# Reshaping a minibinder along the edge of a YncE family protein

The surface covered by this binder, on a YncE family protein from Myxococcus, centred on an exposed β-strand. Loops bearing arginine and lysine flanked the strand, and the target's C-terminal tail lay nearby.

Target sequence: MDPRFSARGPGMSAVGPAGIALAPDGSTLVINTFGPGRLFVIRPGTRGQGPSVREVSLPRRLENPDGMRFAPDGRLLLVEGATRSGDGRLVRIDVLGKSRGAKVLEVLASGMESPVNLTVSDEGTVWVTEARLRDRILRGPEAALPQVFWVASLPLPR

Starting minibinder, 92 residues: MRIRITVFIPADISERELRRILRELRRLGYRVSMPHRTYYDDGRRVVQVEKEFTDVELSQHRDIVEDVIDEVADVLGDDVEFLMEVEILPPN

Co-folded model of the target and the binder:
């Protein structure tokens, strides 16, 4: 196992890879680590070579990245659970690009309650599950589970 | 609509070049603030700018965001290796 993906690696947050997404090419993968919040692009190997792994340069560490999905335009969408801050976010990053887009992290929505996963429709609607699990994550199993959780939707900006 | 851009600039940027960037952003009407909580282990400098747009139709939002990104990137120029975080915020 590549130590960059191991739960035993630096940070020892007890959570290794939390999210995974398959790029539109059907073979490139992106994974994240929940803490510390990093992203890695994994490309399949070519003849005689194994798969390659590249860490994505980010303007900041992601705060507990979780679910991820590629939008139809090839940009990556992900949610940040934001355990410490409580400010859950939906962000977009052009992780496969080599242009200015690869330098930009867009925050598409904030103030979400423990977002954990998302999907995007062919029509460009993003649906996000807000699990509201912050107390459980911070205080452990003694914390009460919420009676209600949310599914948020928003149009995906171009 | 209010757009906040946080720009991460190489640690070895000269003070002269940094002053030029800040002056140009202010001249273009951005409110420039120093970051309060954003540090990277590699020592990059952080510049945060905001600009508020009033009476903007929802259909115009993406064009405005792209114009702001382009404008800020142009001030930084091709010689500065930067990364940015873009936030769309409600008006104050």
């Amino acid at each position: 196992m590549d130590p960059r993906f191991s739960a035993r690696g630096p940070g020892m947050s007890a959570v290794g890879p939390a999210g995974i997404a398959l790029a539109p090419d059907g073979s490139t993968l992106v994974i994240n680590t929940f803490g510390p919040g990093r992203l890695f692009v994994i490309r399949p190997g070519t003849r005689g070579q194994g798969p390659s792994v590249r860490e994505v340069s980010l303007p900041r560490r992601l705060e507990n990245p979780d679910g991820m999905r590629f939008a139809p335009d090839g940009r990556l969408l992900l949610v940040e659970g934001a355990t410490r801050s409580g400010d859950g976010r939906l962000v977009r990053i052009d992780v496969l690009g080599k242009s200015r887009g690869a330098k930009v992290l867009e925050v598409l929505a904030s103030g979400m309650e423990s977002p954990v996963n998302l999907t995007v429709s062919d029509e460009g609607t993003v649906w996000v599950t807000e699990a509201r699990l912050r107390d459980r994550i911070l205080r452990g199993p003694e914390a009460a589970l919420p009676q209600v959780f949310w599914v948020a939707s928003l149009p995906l900006p171009r | 609509m209010r757009i906040r851009i946080t720009v991460f600039i190489p640690a070895d940027i000269s003070e002269r070049e940094l002053r030029r960037i800040l002056r140009e952003l202010r001249r273009l009407g951005y409110r420039v603030s120093m970051p309060h909580r954003t540090y990277y282990d590699d020592g990059r400098r952080v510049v945060q700018v905001e600009k508020e747009f009033t009476d903007v139709e929802l259909s115009q939002h993406r064009d405005i965001v792209e114009d702001v990104i382009d404008e800020v990137a142009d001030v930084l120029g091709d010689d500065v290796e930067f990364l940015m975080e873009v936030e769309i915020l409600p008006p104050n």

The binder laid its fourth strand alongside target Lys103 to Val107, while its second helix reached target Arg100 and the tail. All structures and changes in binding described here were computed, and none was checked by experiment. Each design added substitutions to the best one so far, the baseline.

## Design 1: V86L and I88L

Both substitutions lay in the binder's fourth strand. Val86 formed backbone hydrogen bonds with target Leu105 and Val107 and rested against Val104 and Glu106, while binder Ile88 only grazed target Val107.

The pair was predicted to be beneficial and became the baseline. Leu86 kept the backbone bonds but left target Val104, Leu88 remained peripheral, and binder Ser59 gained a backbone hydrogen bond to target Arg158. These small changes did not reveal which leucine helped.

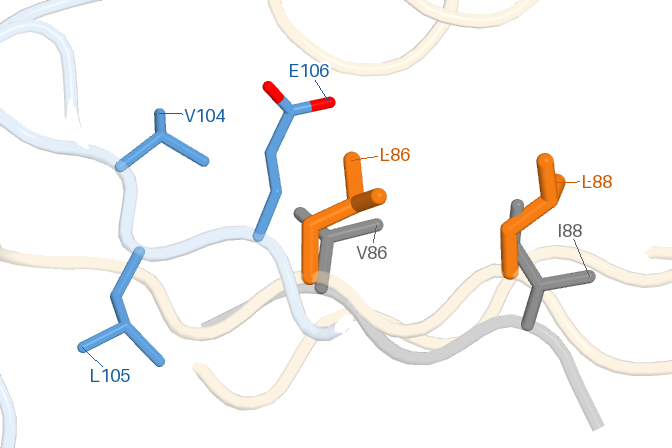
V86L and I88L near target Val104, Leu105 and Glu106, with old side chains gray, new ones orange and target residues blue. These views use one predicted model apiece and draw its polar contacts as dashes; the text goes by what most predictions agree on, which may be fewer bonds.

## Design 2: D74K and L86D

Binder Asp74, on the second helix, formed a salt bridge with target Arg100, and binder Leu86 sat in the paired strand against target Glu106.

Computed binding went down sharply, and the design was discarded. Lys74 found no lasting partner, and the binder relocated, pairing Asp86 with target Val151 and Ser153. A positive charge facing arginine, or an acid beside glutamate, could each have disfavored the original site.

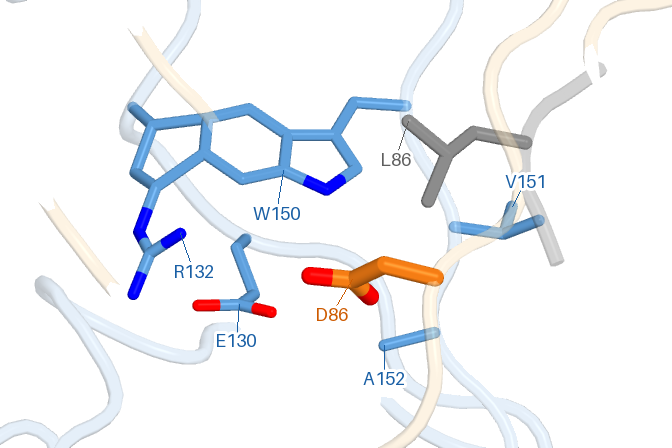
L86D near target Glu130, Arg132 and Val151, with the old binder superimposed on the new pose.

## Design 3: M84F

In the binder's fourth strand, Met84 paired its backbone with target Lys103 and Leu105 and leaned on Val104.

Phenylalanine was predicted to be advantageous and was carried forward. It kept the same partners, but the binder shifted: its Leu58 and His61 reached target Pro157, and His61 hydrogen-bonded to target Glu106. The gain may have come from this resettling, although some contacts elsewhere were lost.

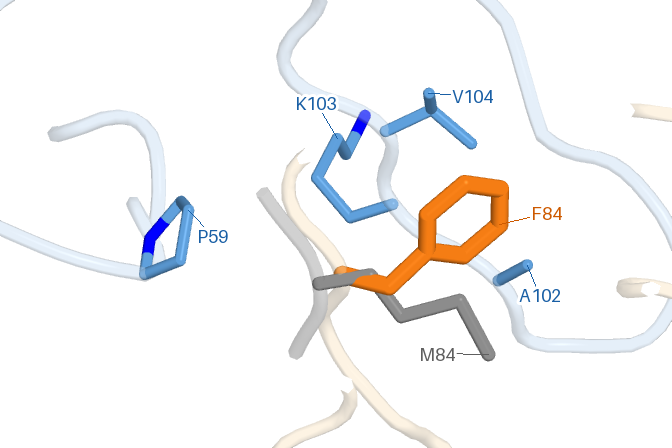
M84F with target Pro59, Ala102, Lys103 and Val104.

## Design 4: L83D

Binder Leu83 pointed from the other face of that strand, nestling among target Ser57, Leu58, Pro59 and Lys103.

The substitution was predicted to be severely damaging and was dropped. Aspartate made no persistent contact, and as the binder slid, its Phe8 lost target Pro59. A short, charged side chain probably could not replace leucine's nonpolar surface, and would be costly to withdraw from water.

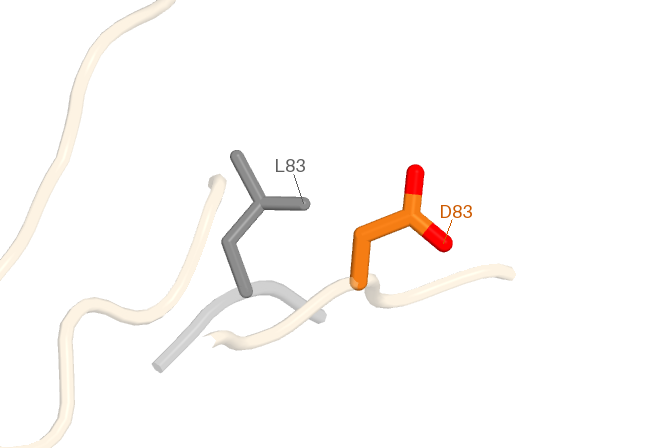
L83D, with the old binder superimposed on the new pose.

## Design 5: I69V and A73V

On the binder's second helix, Ile69 touched target Ser99 and Ala102, and Ala73 lay against target Arg100.

By the model, this design was far less likely to bind, so the baseline stood. Val69 only brushed target Ala102 and Val104, Val73 lost contact, and binder Asp70 and Asp74 gave up their salt bridges to target Arg100. Shrinking one side chain while enlarging another a turn away may have spoiled the helix's fit against the loop.

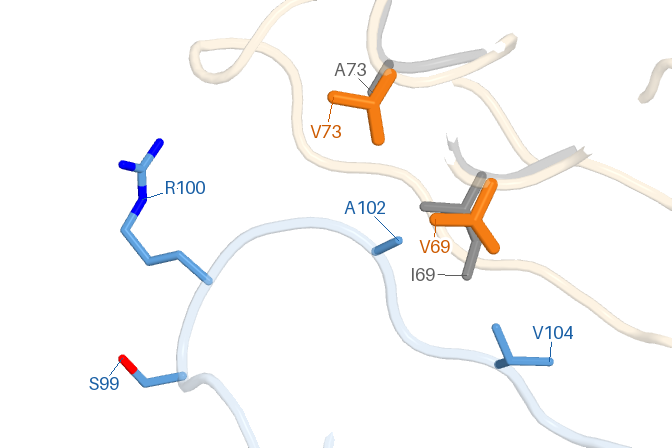
I69V and A73V with target Ser99, Arg100, Ala102 and Val104.

## Design 6: H61F and L86V

Binder His61, in the second helix, hydrogen-bonded to target Glu106 and touched Pro157. Binder Leu86 met the same glutamate.

The combination was predicted to be neutral and was not kept. Phe61 lay against target Glu106, Leu108 and Pro157 without the hydrogen bond, and Val86 kept leucine's contacts. Added nonpolar contact may have offset the lost polar one.

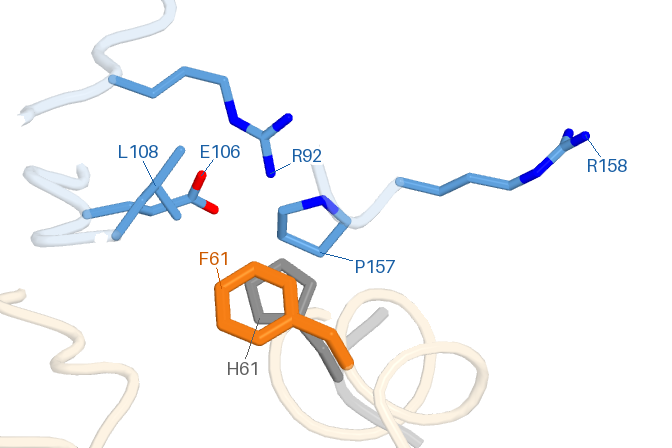
H61F among target Arg92, Glu106, Leu108, Pro157 and Arg158.

## Design 7: D78A

From the loop after the second helix, binder Asp78 formed a salt bridge with target Arg100.

Alanine was expected to hurt greatly, and aspartate stayed. Ala78 no longer engaged the target, and binder Phe82 came away from target Gly101. Since this was the only substitution, the acid appeared important for holding the target's loop, even with other binder aspartates nearby.

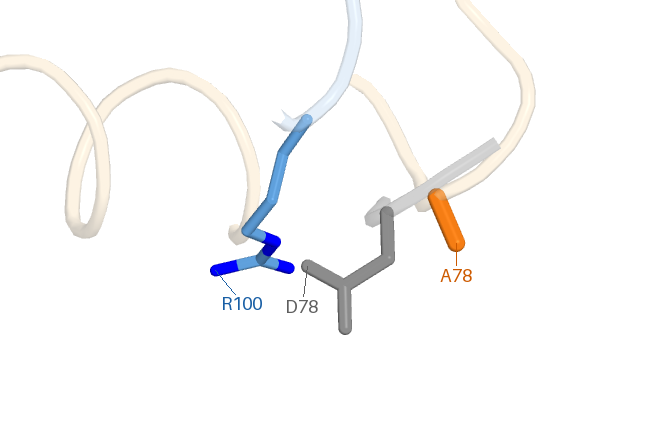
D78A and target Arg100.

## Design 8: L86A and E87D

These substitutions shortened neighbors in the binder's fourth strand: Leu86, which touched target Glu106, and Glu87, which touched target Val107.

They were predicted to be strongly deleterious and were set aside. The binder could not be placed reliably, leaving no contacts to interpret. Both new residues are poor strand formers, so the pairing edge may have weakened.

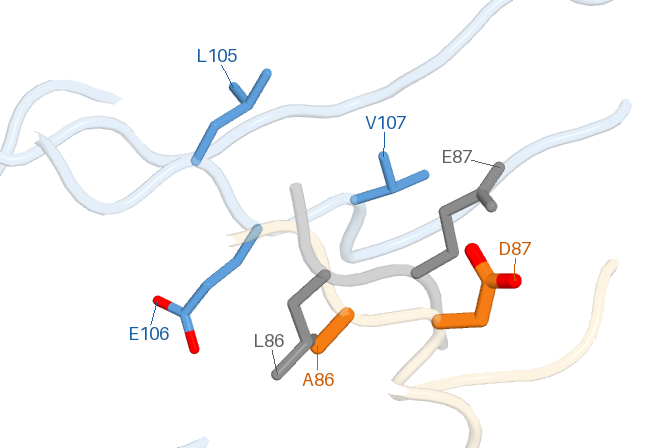
L86A and E87D with target Leu105, Glu106 and Val107.

## Design 9: A11T and F84M

Binder Ala11 occupied a loop with no regular target partner. Binder Phe84, here returned to methionine, lay against target Val104 in the paired strand.

Computed binding went up, and both substitutions entered the baseline. Thr11 stayed off the interface, and Met84 made the same contacts as phenylalanine, so contacts did not explain the gain. Because M84F alone had helped earlier, an indirect effect of threonine was possible, but it was never tested separately.

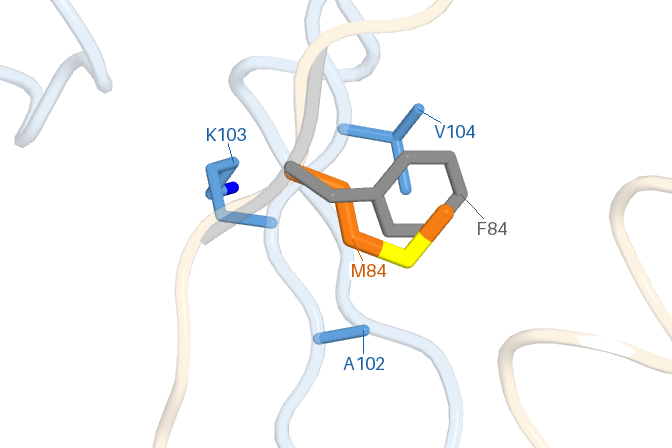
F84M beside target Ala102, Lys103 and Val104.

## Design 10: H61Y and L86V

Binder His61 still hydrogen-bonded to target Glu106 and touched Pro157, with binder Leu86 also resting on the glutamate.

This pair was expected to help and was adopted. Tyr61 kept histidine's interactions and also pressed against target Glu106, while Val86 preserved the strand pairing. Tyrosine plausibly combined a larger ring with the hydrogen bond that phenylalanine could not offer, though design 6 had started from a different baseline.

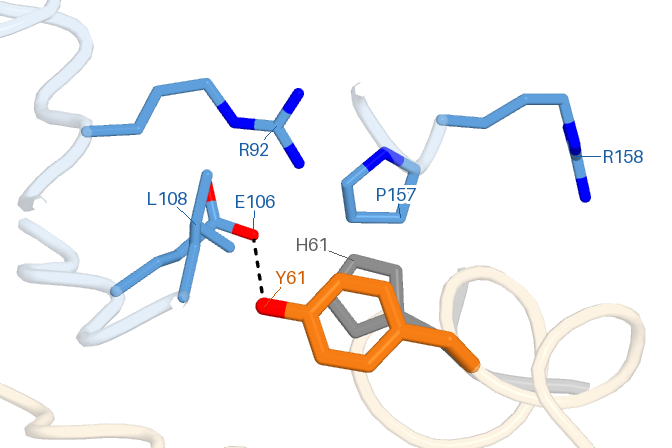
H61Y among target Arg92, Glu106, Leu108, Pro157 and Arg158.

## Design 11: F8Y and E85Q

Phe8, in the binder's first strand, touched target Pro59. Glu85, in its fourth, contacted target Pro59, Leu105 and Val107 and formed a salt bridge with Arg60.

The substitutions were predicted to be tolerated, with no gain to carry forward. Tyr8 still met the proline, and Gln85 hydrogen-bonded to target Arg60 while retaining Leu105 and Val107. Reach and hydrogen bonding may have mattered more than charge at position 85.

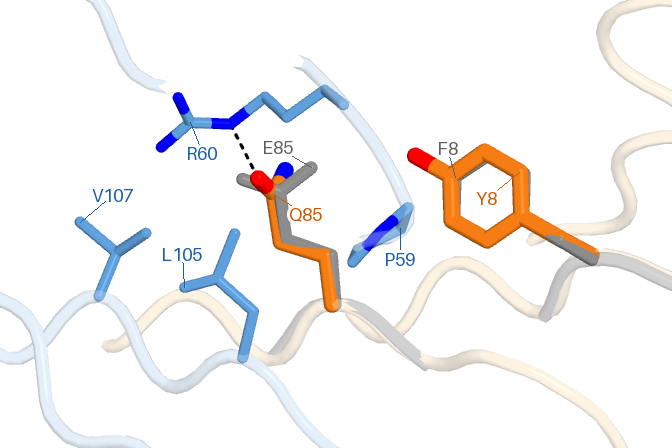
E85Q and F8Y with target Pro59, Arg60, Leu105 and Val107.

## Design 12: L83V and E85R

Binder Leu83 fitted against target Ser57, Pro59 and Lys103. On the same strand face, binder Glu85 paired with target Arg60.

Computed binding fell steeply, and neither substitution was retained. The binder adopted another pose, with Val83 on target Phe149 and Arg85 on target Trp127. Repulsion from target Arg60 was a likely cause, though the shorter valine may also have fitted poorly.

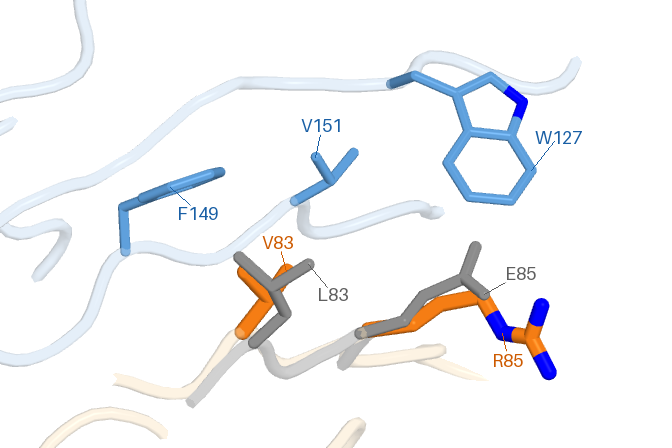
E85R and L83V near target Trp127, Phe149 and Val151, with the old binder superimposed on the new pose.

## Design 13: D70N and E87N

Here binder acids became amides. Helix residue Asp70 had formed a salt bridge with target Arg100, and strand residue Glu87 had touched target Val107.

The model rated this design about as likely to bind as the baseline, which stayed. Asn70 hydrogen-bonded to the arginine and Asn87 still met the valine, suggesting that neither charge was essential while contact survived.

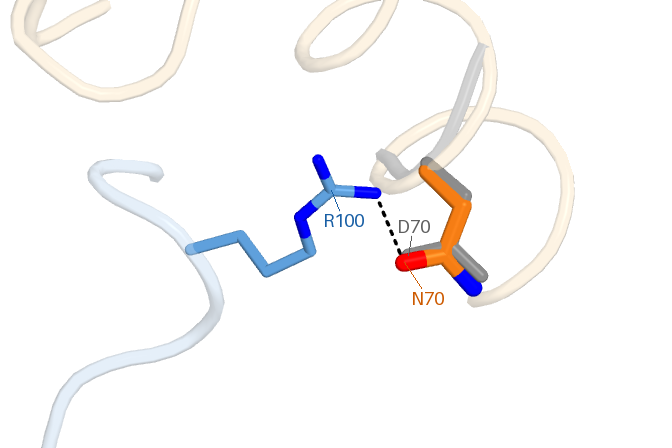
D70N and target Arg100.

## Design 14: D41S and E81L

Both positions lay in binder loops. Asp41 formed salt bridges with target Arg38 and Arg61, despite nearby target Glu55, and Glu81 paired with target Lys98.

The design was predicted to be deleterious and was passed over. Ser41 made hydrogen bonds involving backbone atoms with target Leu58 and Arg61, Leu81 touched target Gly101, and binder Tyr39 lost target Pro59. The new contacts apparently did not repay the lost charge pairing.

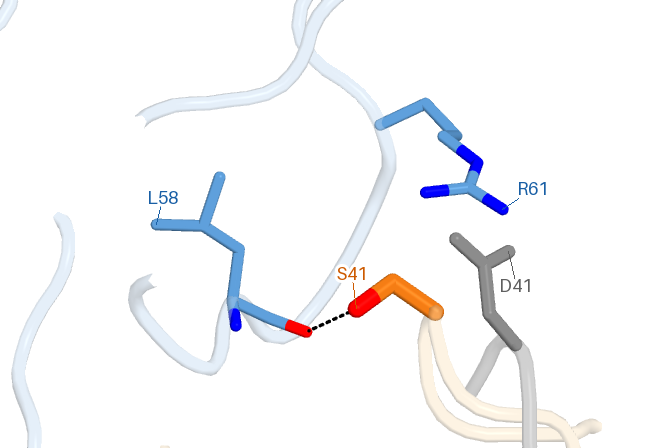
D41S near target Leu58 and Arg61, with the old binder superimposed on the new pose.

## Design 15: L58R and V86L

Binder Leu58, in the second helix, rested on target Pro157, while binder Val86 lay against target Glu106.

Together the substitutions were expected to hurt, leaving the baseline unchanged. Arg58 hydrogen-bonded to the backbone of target Pro155, Leu86 added contact with target Val104, and binder Glu81 lost target Lys98. Since leucine had served at position 86 before, losing the nonpolar contact with proline seemed the likelier cause.

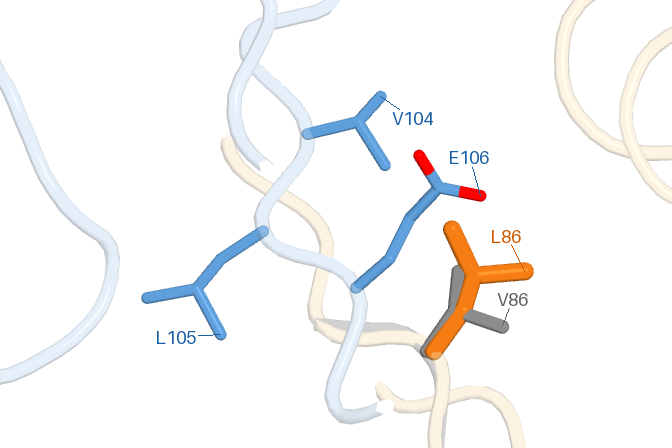
V86L beside target Val104, Leu105 and Glu106.

## Design 16: F82Y and E85D

Early in the binder's fourth strand, Phe82 covered target Gly101 and Ala102 and made backbone bonds with Gly101 and Lys103. Binder Glu85 spanned target Pro59, Arg60, Leu105 and Val107.

This design was less likely to bind, by the model, and was not adopted. Tyr82 reproduced phenylalanine's contacts, but Asp85 retained only target Pro59, and binder Arg62 lost its salt bridge to target Glu106. Aspartate was probably too short, consistent with the tolerance for glutamine.

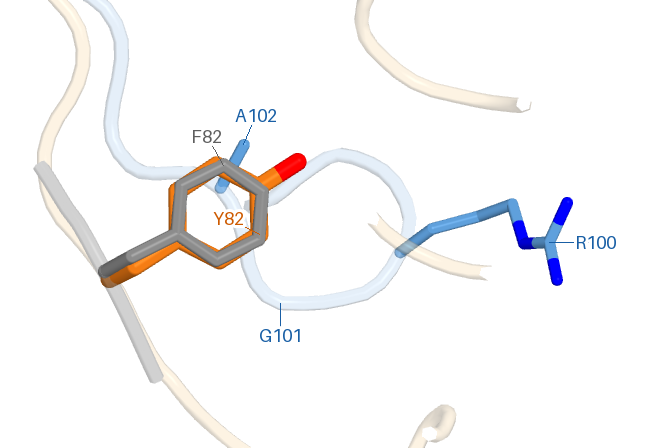
F82Y with target Arg100, Gly101 and Ala102.

## Design 17: F82G and L88A

These positions bracketed the binder's paired strand. Phe82 lay over target Gly101 and Ala102, while Leu88 by now made a backbone bond with target Val107 and touched Leu108.

Trimming both was predicted to be highly damaging, and the baseline held. No dependable binding arrangement emerged. Lost nonpolar surface and glycine's flexibility could both have loosened the strand.

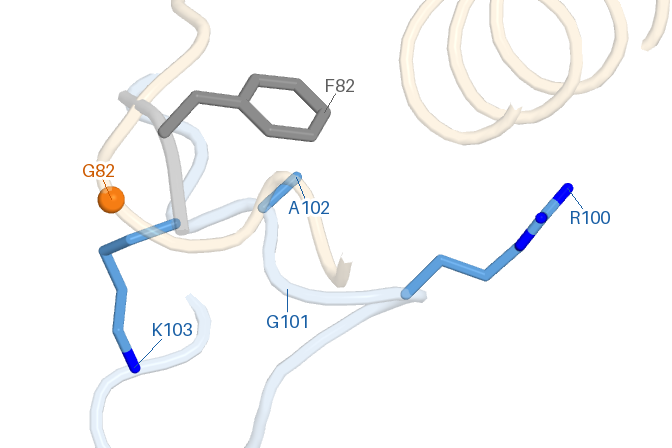
F82G near target Arg100 to Lys103, with the variant superimposed on the earlier design's pose.

## Design 18: Y39H and E87L

Binder loop residue Tyr39 rested on target Pro59 and hydrogen-bonded to the backbone of Pro59 and Arg60. Binder Glu87 touched target Val107.

Computed binding stayed about level, and the substitutions were not kept. His39 only skimmed the proline, Leu87 retained the valine contact, and binder Leu58 reached target Pro155. Either tyrosine's bonds contributed little or other changes compensated.

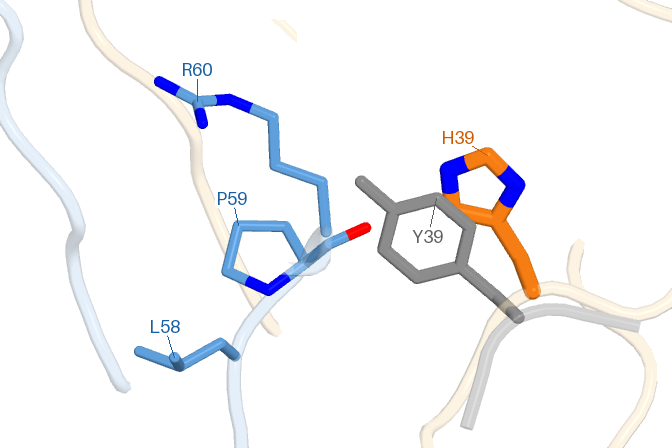
Y39H beside target Leu58, Pro59 and Arg60.

## What this target wanted from a binder

Design 10 was the best overall, with a confidently modelled interface and far better predicted binding than the start. Its net substitutions were A11T, H61Y and I88L.

Final sequence: MRIRITVFIPTDISERELRRILRELRRLGYRVSMPHRTYYDDGRRVVQVEKEFTDVELSQYRDIVEDVIDEVADVLGDDVEFLMEVELLPPN

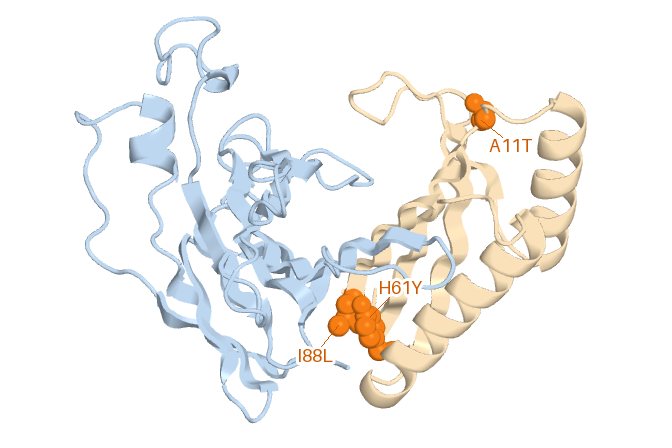
The final complex, with the target pale blue, the binder pale orange and side chains that differ from the start as orange spheres.

The predictions favored a binder strand, residues 82 to 88, paired with target Gly101 to Val107. It carried an aromatic ring at 82, leucine at 83 and 88, methionine or phenylalanine at 84, and valine or leucine at 86. Position 85 suited glutamate or glutamine, long enough to reach target Arg60, while 87 was more permissive.

Around that strand, the model favored binder acids facing the target's basic loops, most clearly Asp78 against target Arg100, and probably Asp41 and Glu81. On the binder's helix, it preferred Tyr61 against target Glu106, Leu58 against target Pro157, and the close fit of binder Ile69 and Ala73.

The clearest changes to avoid were aspartate at binder position 83 and alanine at 78. Paired substitutions also argued against positive charges facing the target's arginines, and against glycine, alanine or aspartate in the pairing strand.